# Reshaping a minibinder against an archaeal subunit E domain protein

A surface built from helices, a strand edge and loops poses a mixed chemical problem: nonpolar groups need cover, while charges and backbone groups need partners to replace the water they lose. Here that surface belonged to a formylmethanofuran dehydrogenase subunit E domain-containing protein from unclassified Candidatus Bathyarchaeota.

Target sequence: MVSHYMGPSTSPWRTDLASSRPSYIRHRTQIHSEMIPQKILDKAVKYHGHYGPFLVIGIRASLYALQKMGNVRVCHIFCPQKKPYLCVSDGVMSVIGCKILHHKGEGIRLCFEGVGNTLCISVHGELIQTLSGSKWNELEKLAEMVRNMEFSDIFEVS

Starting 66-residue minibinder: QFSLSDVVLVRDGDFYYVSEKSLARLRENGYDEVYIDVTPVPLAVVSFKKDGKYQFVLFDLDDLEQ

Backbone model:
């Protein structure tokens, strides 16, 4: 994980660390929608290896946390320590390059720690049961379903 | 007429930071915090704080603009 943090009031960063010509990056995607942008989803799927519903859950949880907190240093993931539940971890890693700490749990709960704040969200147990009982040939359809669900139909905020 | 989509990142070796010009514009428009998180997919997730609320922009680090 690599993070660059600038404090509460911004100031110009010095560029005197460079020994080579810096590159400027202008291609950007602004996120205002509850929908995951396709290009970002494609990169997460490539990173993870398949398009599954728990990957999508991790992505959606992380985008929500960034909107509420901005700065996330650590994510605690409470879930059964096996597939497919662990796929949530790659979803978080795809969006937030934070440290991930895994904990045993019965459902799926994510606790995001920032600077002086914490946000925890849980996946509804009924949804977990539906998703974990599915056949592998249904995974992409279920991932697309979760991508399009209302946030409150997936998550409960504590 | 400032938009967060106007923000420019600078890559310098292993470091990513918001350009000096973009920082000046952010400050002029009431932003008081900028945070960059780089993921292995790769993406740069850049968060901006204004009036106690966060917004963010995603940069695709494979899509180079010259």
């Amino acid at each position: 994980m690599v993070s660059h943090y600038m404090g509460p009031s911004t100031s110009p960063w010095r560029t005197d660390l460079a020994s080579s010509r810096p590159s400027y990056i202008r291609h950007r995607t602004q996120i205002h929608s509850e929908m995951i942008p396709q290009k970002i989803l494609d990169k997460a799927v490539k990173y993870h290896g398949h398009y599954g519903p728990f990957l999508v859950i991790g992505i959606r949880a992380s985008l929500y946390a960034l909107q509420k907190m901005g700065n996330v240093r650590v994510c605690h993931i409470f879930c059964p320590q096996k597939k497919p539940y662990l796929c949530v971890s790659d979803g978080v890693m795809s969006v937030i390059g934070c440290k991930i700490l895994h904990h045993k749990g019965e459902g799926i709960r994510l606790c995001f720690e920032g600077v002086g704040n914490t946000l925890c969200i849980s996946v509804h147990g009924e949804l977990i049961q539906t998703l974990s009982g599915s056949k592998w040939n249904e995974l992409e359809k279920l991932a697309e379903m979760v991508r399009n669900m209302e946030f409150s139909d997936i998550f409960e905020v504590s | 007429q400032f938009s967060l989509s106007d923000v420019v990142l600078v890559r310098d070796g292993d470091f990513y930071y918001v350009s000096e010009k973009s920082l000046a514009r952010l400050r002029e428009n009431g932003y008081d915090e900028v945070y960059i998180d780089v993921t292995p997919v790769p993406l740069a997730v850049v968060s901006f704080k204004k009036d106690g609320k966060y917004q963010f922009v995603l940069f695709d680090l494979d899509d180079l603009e010259q």

All structures were modelled, and their effects on binding were computed rather than measured. Each mutant was compared with its parent, the best design up to that point. Substitutions always refer to the binder.

## Asp12 to Gln, Phe56 to Glu, Phe59 to Ala

Asp12 only grazed the target. Phe56 lay against target Ile31, Leu63, Leu66 and Gln67, and Phe59 against target Ile25 and Arg28.

The mutant was expected to be a much weaker binder, and it had no reliable pose. Losing both rings and placing a charge against nonpolar side chains probably cost it, though the individual effects could not be separated.

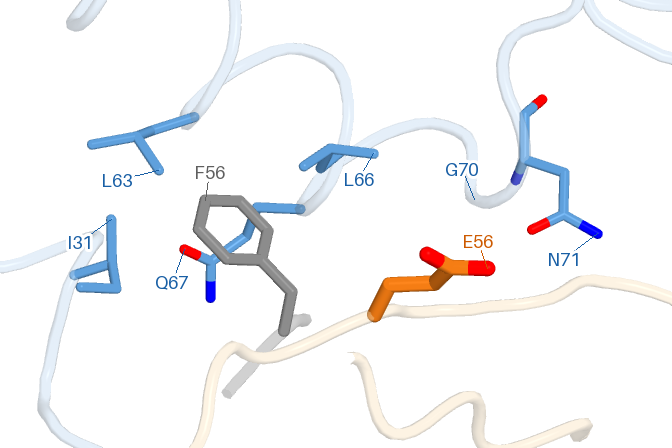
Phe56 to Glu near target Ile31, Leu63, Leu66 and Gln67, with the old side chain gray, the new one orange and target residues blue. In every panel, a dashed line is a polar contact in that particular model; some don't hold up in repeat predictions, and the text doesn't count them.

## Leu58 to Ser

Leu58 paired its backbone with target Thr29 and packed against that residue, Ile31 and Ile40.

This substitution alone was predicted to destabilize the complex severely, leaving its geometry uncertain. Serine can offer the same backbone bond, so the likelier loss was leucine's nonpolar bulk.

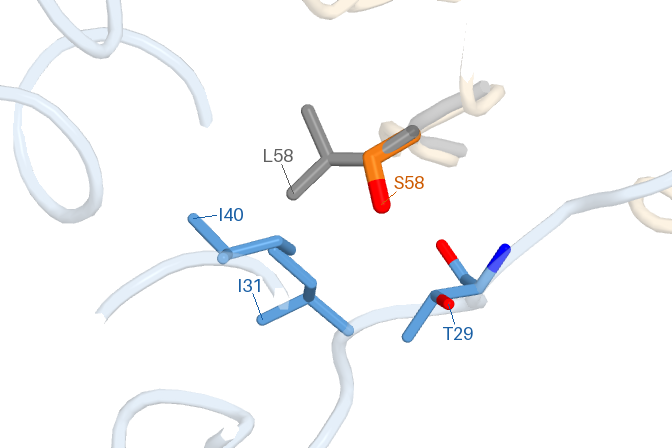
Leu58 to Ser, overlaid on the parent's pose, near target Thr29, Ile31 and Ile40.

## Val41 to Glu

Val41, in a loop, rested against target Lys43, Tyr47 and Ser94.

Glutamate was predicted to diminish binding sharply, and no convincing arrangement emerged. A nearby lysine does not guarantee a salt bridge, and burying a carboxylate probably cost more than the attraction returned.

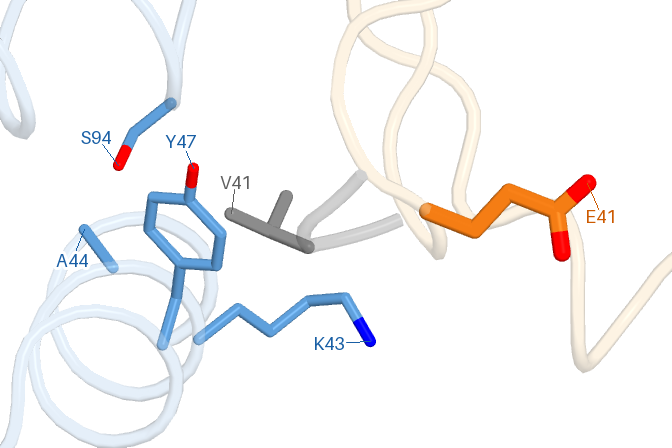
Val41 to Glu, overlaid on the parent's pose, near target Lys43, Tyr47 and Ser94.

## Asp12 to Leu, Ile36 to His, Tyr54 to Glu

Asp12 was peripheral, and Ile36 had no consistent target contact. Tyr54 covered target Met69 and Gly70 and hydrogen-bonded to the Met69 backbone.

A much weaker binder was expected, with no dependable placement. Losing the ring was a plausible cause, but His36 might also have disturbed the binder's fold.

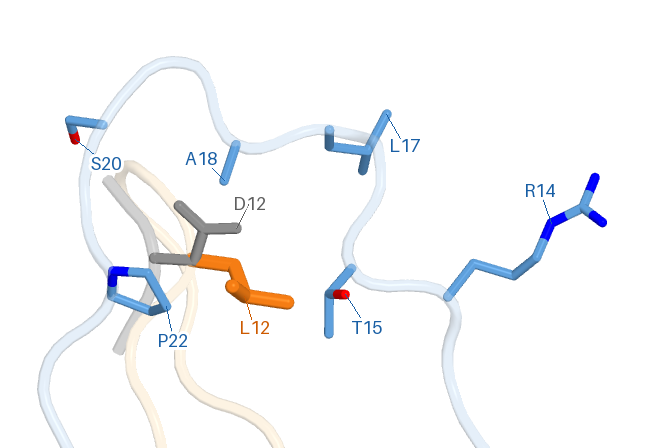
Asp12 to Leu, overlaid on the parent's pose, near target Leu17, Ala18, Ser20 and Pro22.

## Leu9 to Ser, Glu33 to Ile, Pro40 to Gly

Leu9 met target Ile25 through both backbone pairing and packing. Glu33 had no steady partner, while Pro40 touched target Tyr47 and Met93.

Together these were predicted to destabilize the complex greatly, and the pose was unresolved. Serine and glycine offer less nonpolar surface, and glycine may also have loosened the loop.

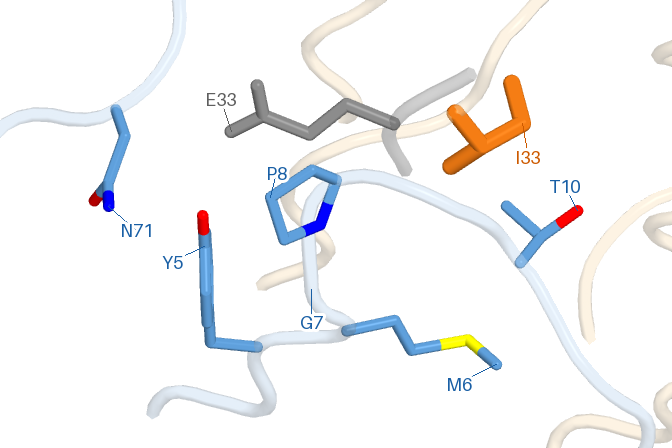
Glu33 to Ile, overlaid on the parent's pose, near target Tyr5, Met6 and Asn71.

## Arg11 to Asp, Glu20 to Arg, Glu65 to Asn

Arg11 paired its backbone with target Ser23. Glu20 made no lasting contact, and Glu65 brushed target Tyr24.

The mutant was expected to be a weaker binder and could not be placed confidently. Aspartate suits strands poorly, which might have mattered at position 11, but the contacts gave no clear explanation.

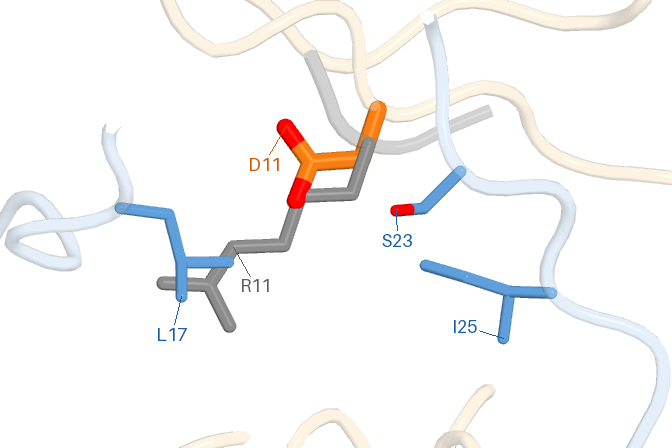
Arg11 to Asp near target Leu17, Ser23 and Ile25.

## Leu9 to Ala, Thr39 to Ile, Val57 to Ile

Leu9 covered target Ile25, and Val57 touched target Arg28 and Gln30. Thr39 hydrogen-bonded to the backbone of target Ser94 while packing along Ser94 to Ile96.

The combination was predicted to diminish binding greatly, without a trustworthy pose. Shortening Leu9 or removing threonine's hydroxyl could each have contributed.

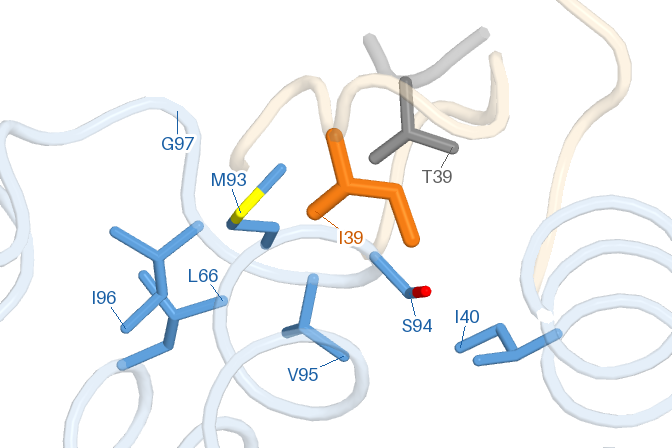
Thr39 to Ile near target Ser94, Val95 and Ile96.

## Tyr35 to Thr

Tyr35 leaned on target Gly70 and Asn71.

Predicted binding was essentially unchanged. Threonine merely skimmed Asn71, suggesting that the ring had contributed little. The parent retained tyrosine.

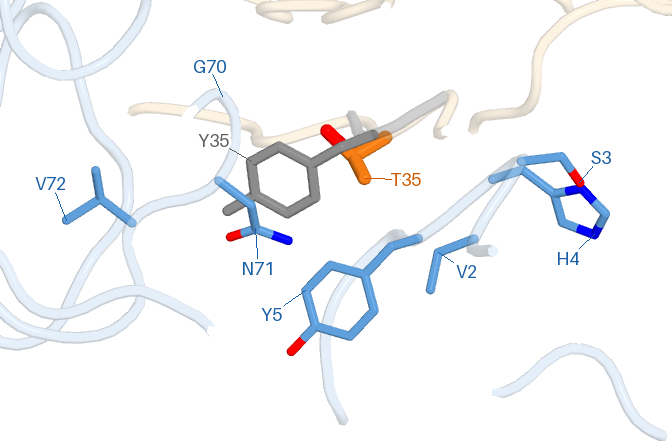
Tyr35 to Thr near target Gly70 and Asn71.

## Leu58 to Tyr

Leu58 sat against target Thr29, Ile31 and Ile40.

The mutant was expected to bind about as well as its parent. Tyrosine kept the Thr29 pairing and Ile40 contact, gave up Ile31, reached target Leu63 and Val95, and made a backbone hydrogen bond to target His27. Other binder contacts with target Arg26 and Arg28 disappeared. Unlike serine, the ring apparently supplied enough bulk, but leucine stayed.

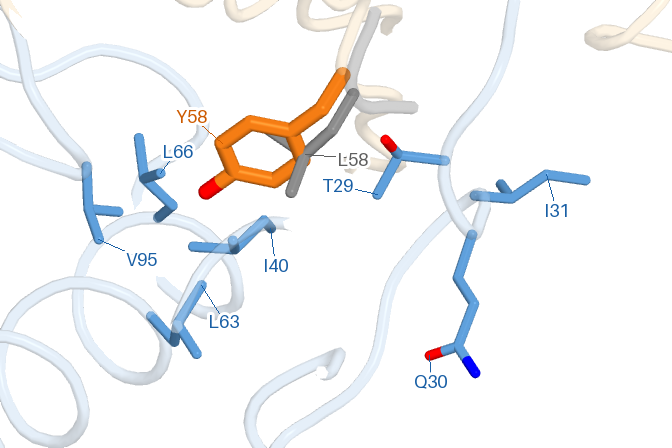
Leu58 to Tyr near target Thr29, Ile40, Leu63 and Val95.

## Asp37 to Asn

Asp37 packed against target Ile96 and Gly97 and hydrogen-bonded to the Gly97 backbone.

This substitution was predicted to boost binding greatly, and the mutant became the parent. Asparagine kept only the Ile96 contact, and the binder shifted. Leu58 gained target Pro37 and Phe59 gained target Arg26, while Thr39 lost its hydrogen bond and Ser5 and Val57 released target Arg28. A neutral amide is cheaper to remove from water than a carboxylate, which probably suited this largely nonpolar neighborhood.

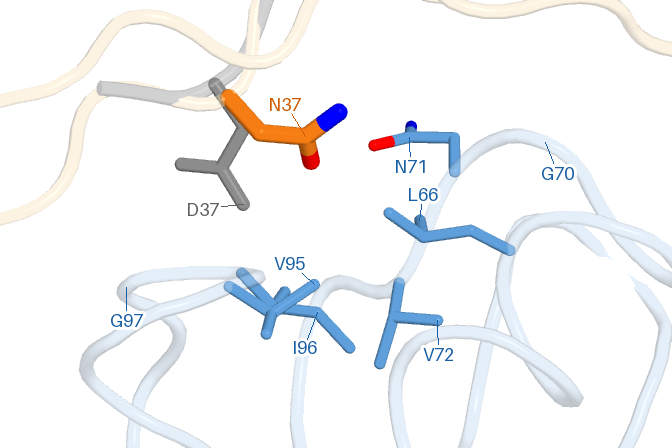
Asp37 to Asn near target Leu66, Ile96 and Gly97.

## Asp63 to Glu

In the new parent, Asp63 only brushed target Tyr24.

No appreciable change in binding was predicted. The longer glutamate formed a salt bridge with target Lys39, but water may have competed enough to cancel the benefit. The parent was kept.

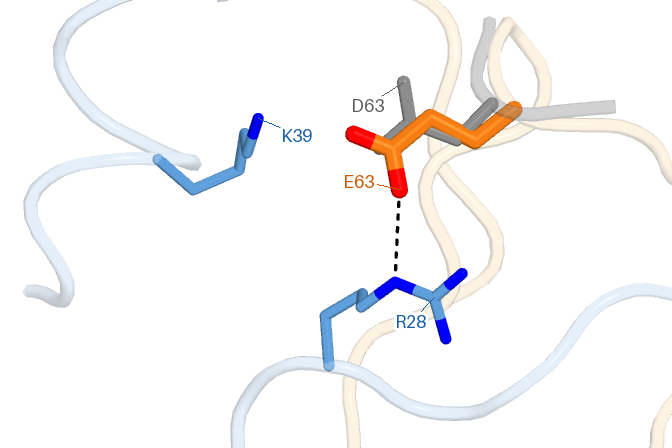
Asp63 to Glu near target Arg28 and Lys39, with the parent overlaid on the new pose.

## Ser5 to Gly, Phe59 to Val, Asp60 to Lys

Ser5 now had no steady contact. Phe59 lay on target Ile25 and Arg26, and Asp60 formed salt bridges with target Lys39 and Lys43.

The mutant was expected to be a far weaker binder, with no credible pose. Lys60 would have faced like charges and Val59 would have covered less surface, so either could have been responsible.

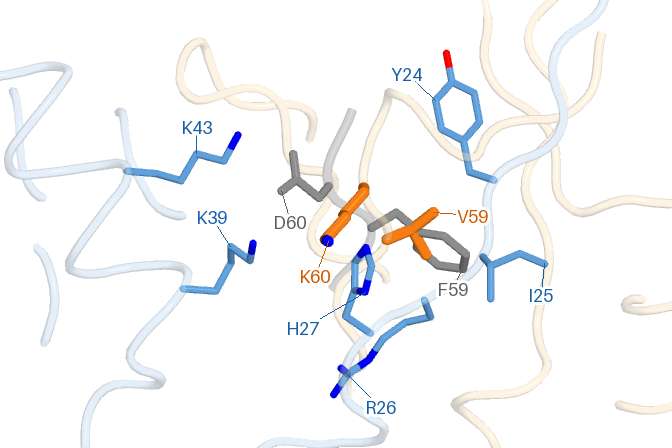
Asp60 to Lys and Phe59 to Val, overlaid on the parent's pose, near target Ile25, Arg26, Lys39 and Lys43.

## Tyr54 to Trp

Tyr54 spanned target Gln67 to Gly70 and hydrogen-bonded to the Met69 backbone.

The predicted stability of the complex hardly moved. Tryptophan covered the same stretch except Lys68, without the hydrogen bond. Leu58 gained target Lys39, while Phe56 lost target Gln67. Either ring seemed adequate, and the parent stood.

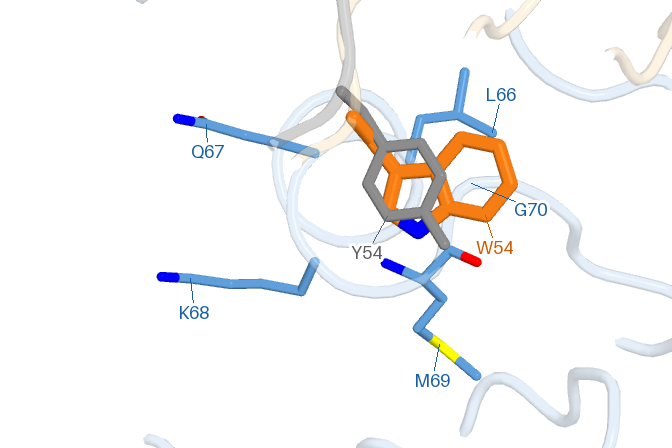
Tyr54 to Trp near target Gln67, Lys68, Met69 and Gly70.

## Phe56 to Tyr, Val57 to Glu, Asp62 to Ser

Phe56 contacted target Ile31, Leu66 and Gln67. Val57 grazed target Thr29, and Asp62 formed a salt bridge with target Lys43.

These substitutions were predicted to diminish binding. The pose shifted, Tyr56 moved to target Pro37 and Leu63, and neither Glu57 nor Ser62 held a partner. Phe59 also lost target Arg26. The displaced ring and missing salt bridge were both plausible costs.

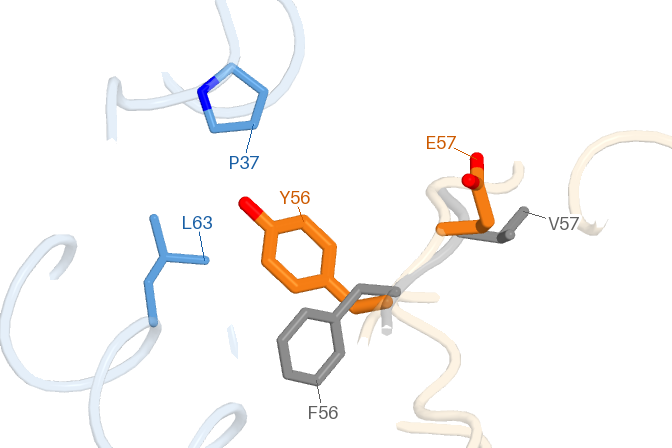
Phe56 to Tyr and Val57 to Glu near target Pro37 and Leu63, with the parent overlaid on the new pose.

## Ser3 to Gln, Phe56 to Tyr, Leu58 to Lys

Ser3 had no regular target contact. Phe56 touched target Ile31, Leu66 and Gln67, and Leu58 touched target Pro37 and Ile40.

The trio was predicted to destabilize the complex heavily, and its placement was uncertain. A hydroxyl and a positive charge probably fitted poorly on this nonpolar patch, the latter also lying near target Lys39.

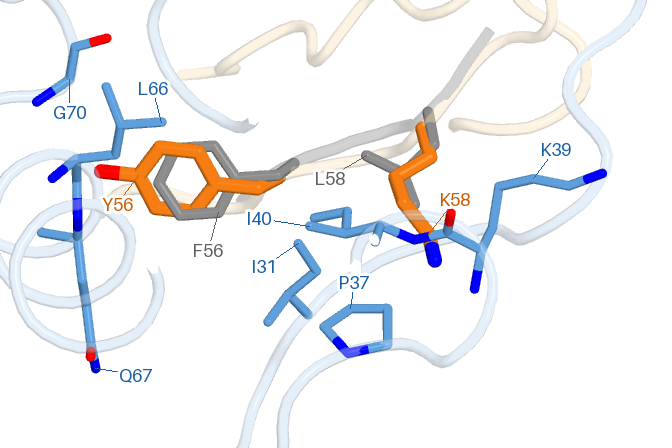
Phe56 to Tyr and Leu58 to Lys, overlaid on the parent's pose, near target Ile31, Pro37, Lys39 and Ile40.

## Tyr54 to Trp, Phe56 to Leu, Asp63 to Glu

Tyr54 covered target Gln67 to Gly70, Phe56 met target Ile31, Leu66 and Gln67, and Asp63 skimmed target Tyr24.

This mutant was expected to be a stronger binder and became the parent. Trp54 hydrogen-bonded with target Gln67 and Met69. Leu56 packed against target Ile31 and Leu66 and paired backbones with Ile31. Glu63 reached target His27 and formed a salt bridge with Lys39. Elsewhere, Thr39 regained its hydrogen bond, Val10 gained target Pro22, Asn37 gained target Leu66, and Leu58 lost target Pro37.

Trp54 and Glu63 had each been neutral alone. The smaller leucine may have let the strand settle closer, but it was never tested separately, so the gain belonged to the combination.

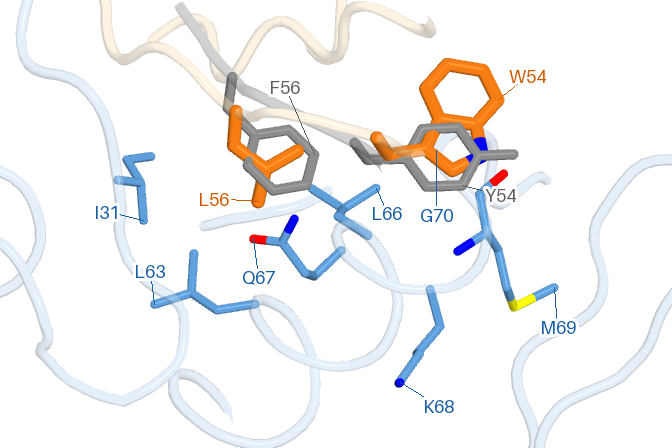
Tyr54 to Trp and Phe56 to Leu near target Ile31, Leu66, Gln67 and Met69.

## Phe15 to Arg

Phe15 rested on target Met6 and Ser11.

Binding was predicted to stay about level, although arginine found no steady partner and Asn37 lost target Leu66. The ring's contacts were apparently dispensable. The substitution was not carried forward.

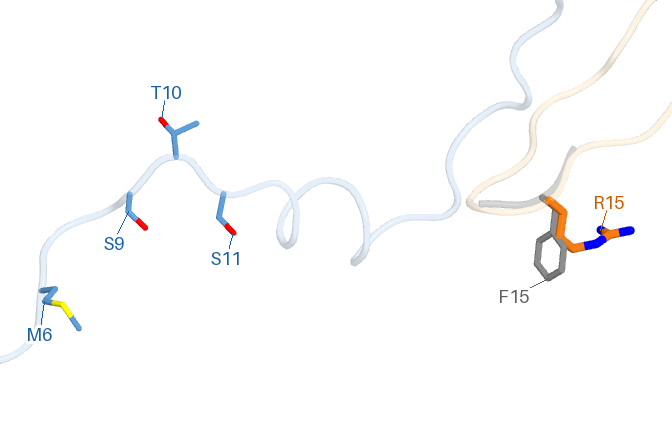
Phe15 to Arg near target Met6 and Ser11.

## Glu33 to Leu, Thr39 to Trp, Trp54 to Tyr

Glu33 grazed the target's N-terminus. Thr39 lay along target Ser94 to Ile96, bonded to the Ser94 backbone, and Trp54 covered target Gln67, Met69 and Gly70.

A far weaker binder was expected. Leu33 made no steady contact, and Tyr54 preserved tryptophan's interactions. Trp39 lost the hydrogen bond and moved to target Tyr5, Met93 and Gly97. Val34 gained a contact, while Val10, Val45 and Leu58 lost some. Excess bulk at position 39 seemed the likeliest cause, though it was not isolated.

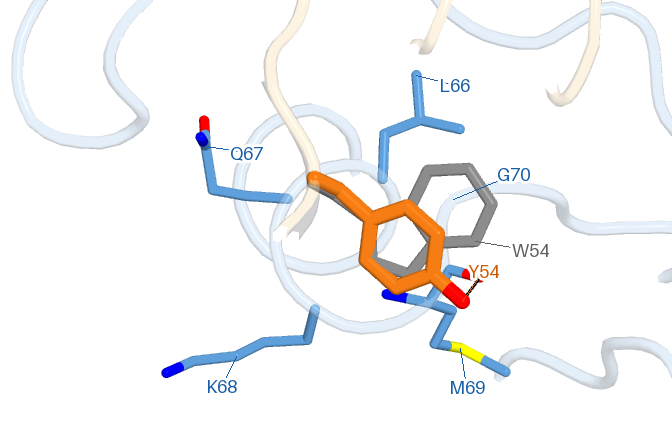
Trp54 to Tyr near target Gln67, Lys68, Met69 and Gly70.

## What this target wants from a binder

The best design carried Asn37, Trp54, Leu56 and Glu63. It had a confidently modelled interface and was expected to be a much stronger binder than the starting design.

Its sequence: QFSLSDVVLVRDGDFYYVSEKSLARLRENGYDEVYINVTPVPLAVVSFKKDGKWQLVLFDLDELEQ

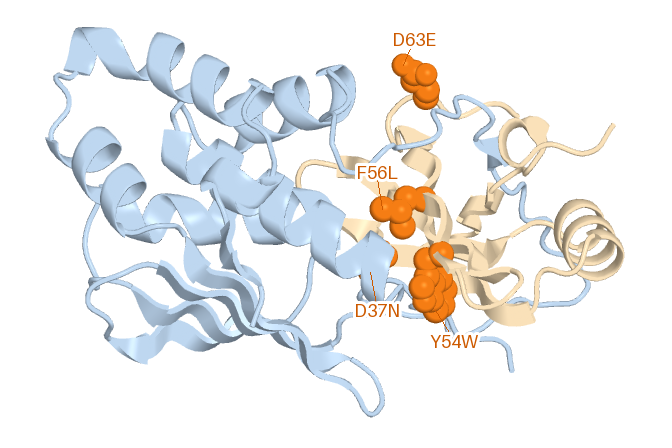
The whole final complex, with the target pale blue, the binder pale orange and the changed side chains as orange spheres.

Single substitutions gave the firmest lessons. The predictions favored neutral asparagine over aspartate at binder position 37, beside target Ile96. They favored a large, mostly nonpolar side chain at 58, against target Ile40, and valine over glutamate at 41, against target Tyr47. The rings at 15 and 35 were replaceable.

Grouped substitutions gave more tentative guidance. The predictions favored leucine at 56 against target Ile31 and Leu66, an aromatic ring at 54, and small, hydrogen-bonding threonine at 39. They also favored keeping Leu9 and Phe59 over target Ile25, and acids at 60 and 62 facing the target's Lys39 and Lys43 pair. Backbone pairing along target Ser23 to Ile25, and with Thr29 and Ile31, held these groups in register.

The changes to avoid, by these predictions, were shrinking the central nonpolar side chains to serine or alanine, putting charges on the nonpolar patches, crowding position 39, and pointing a positive charge at the target's lysines.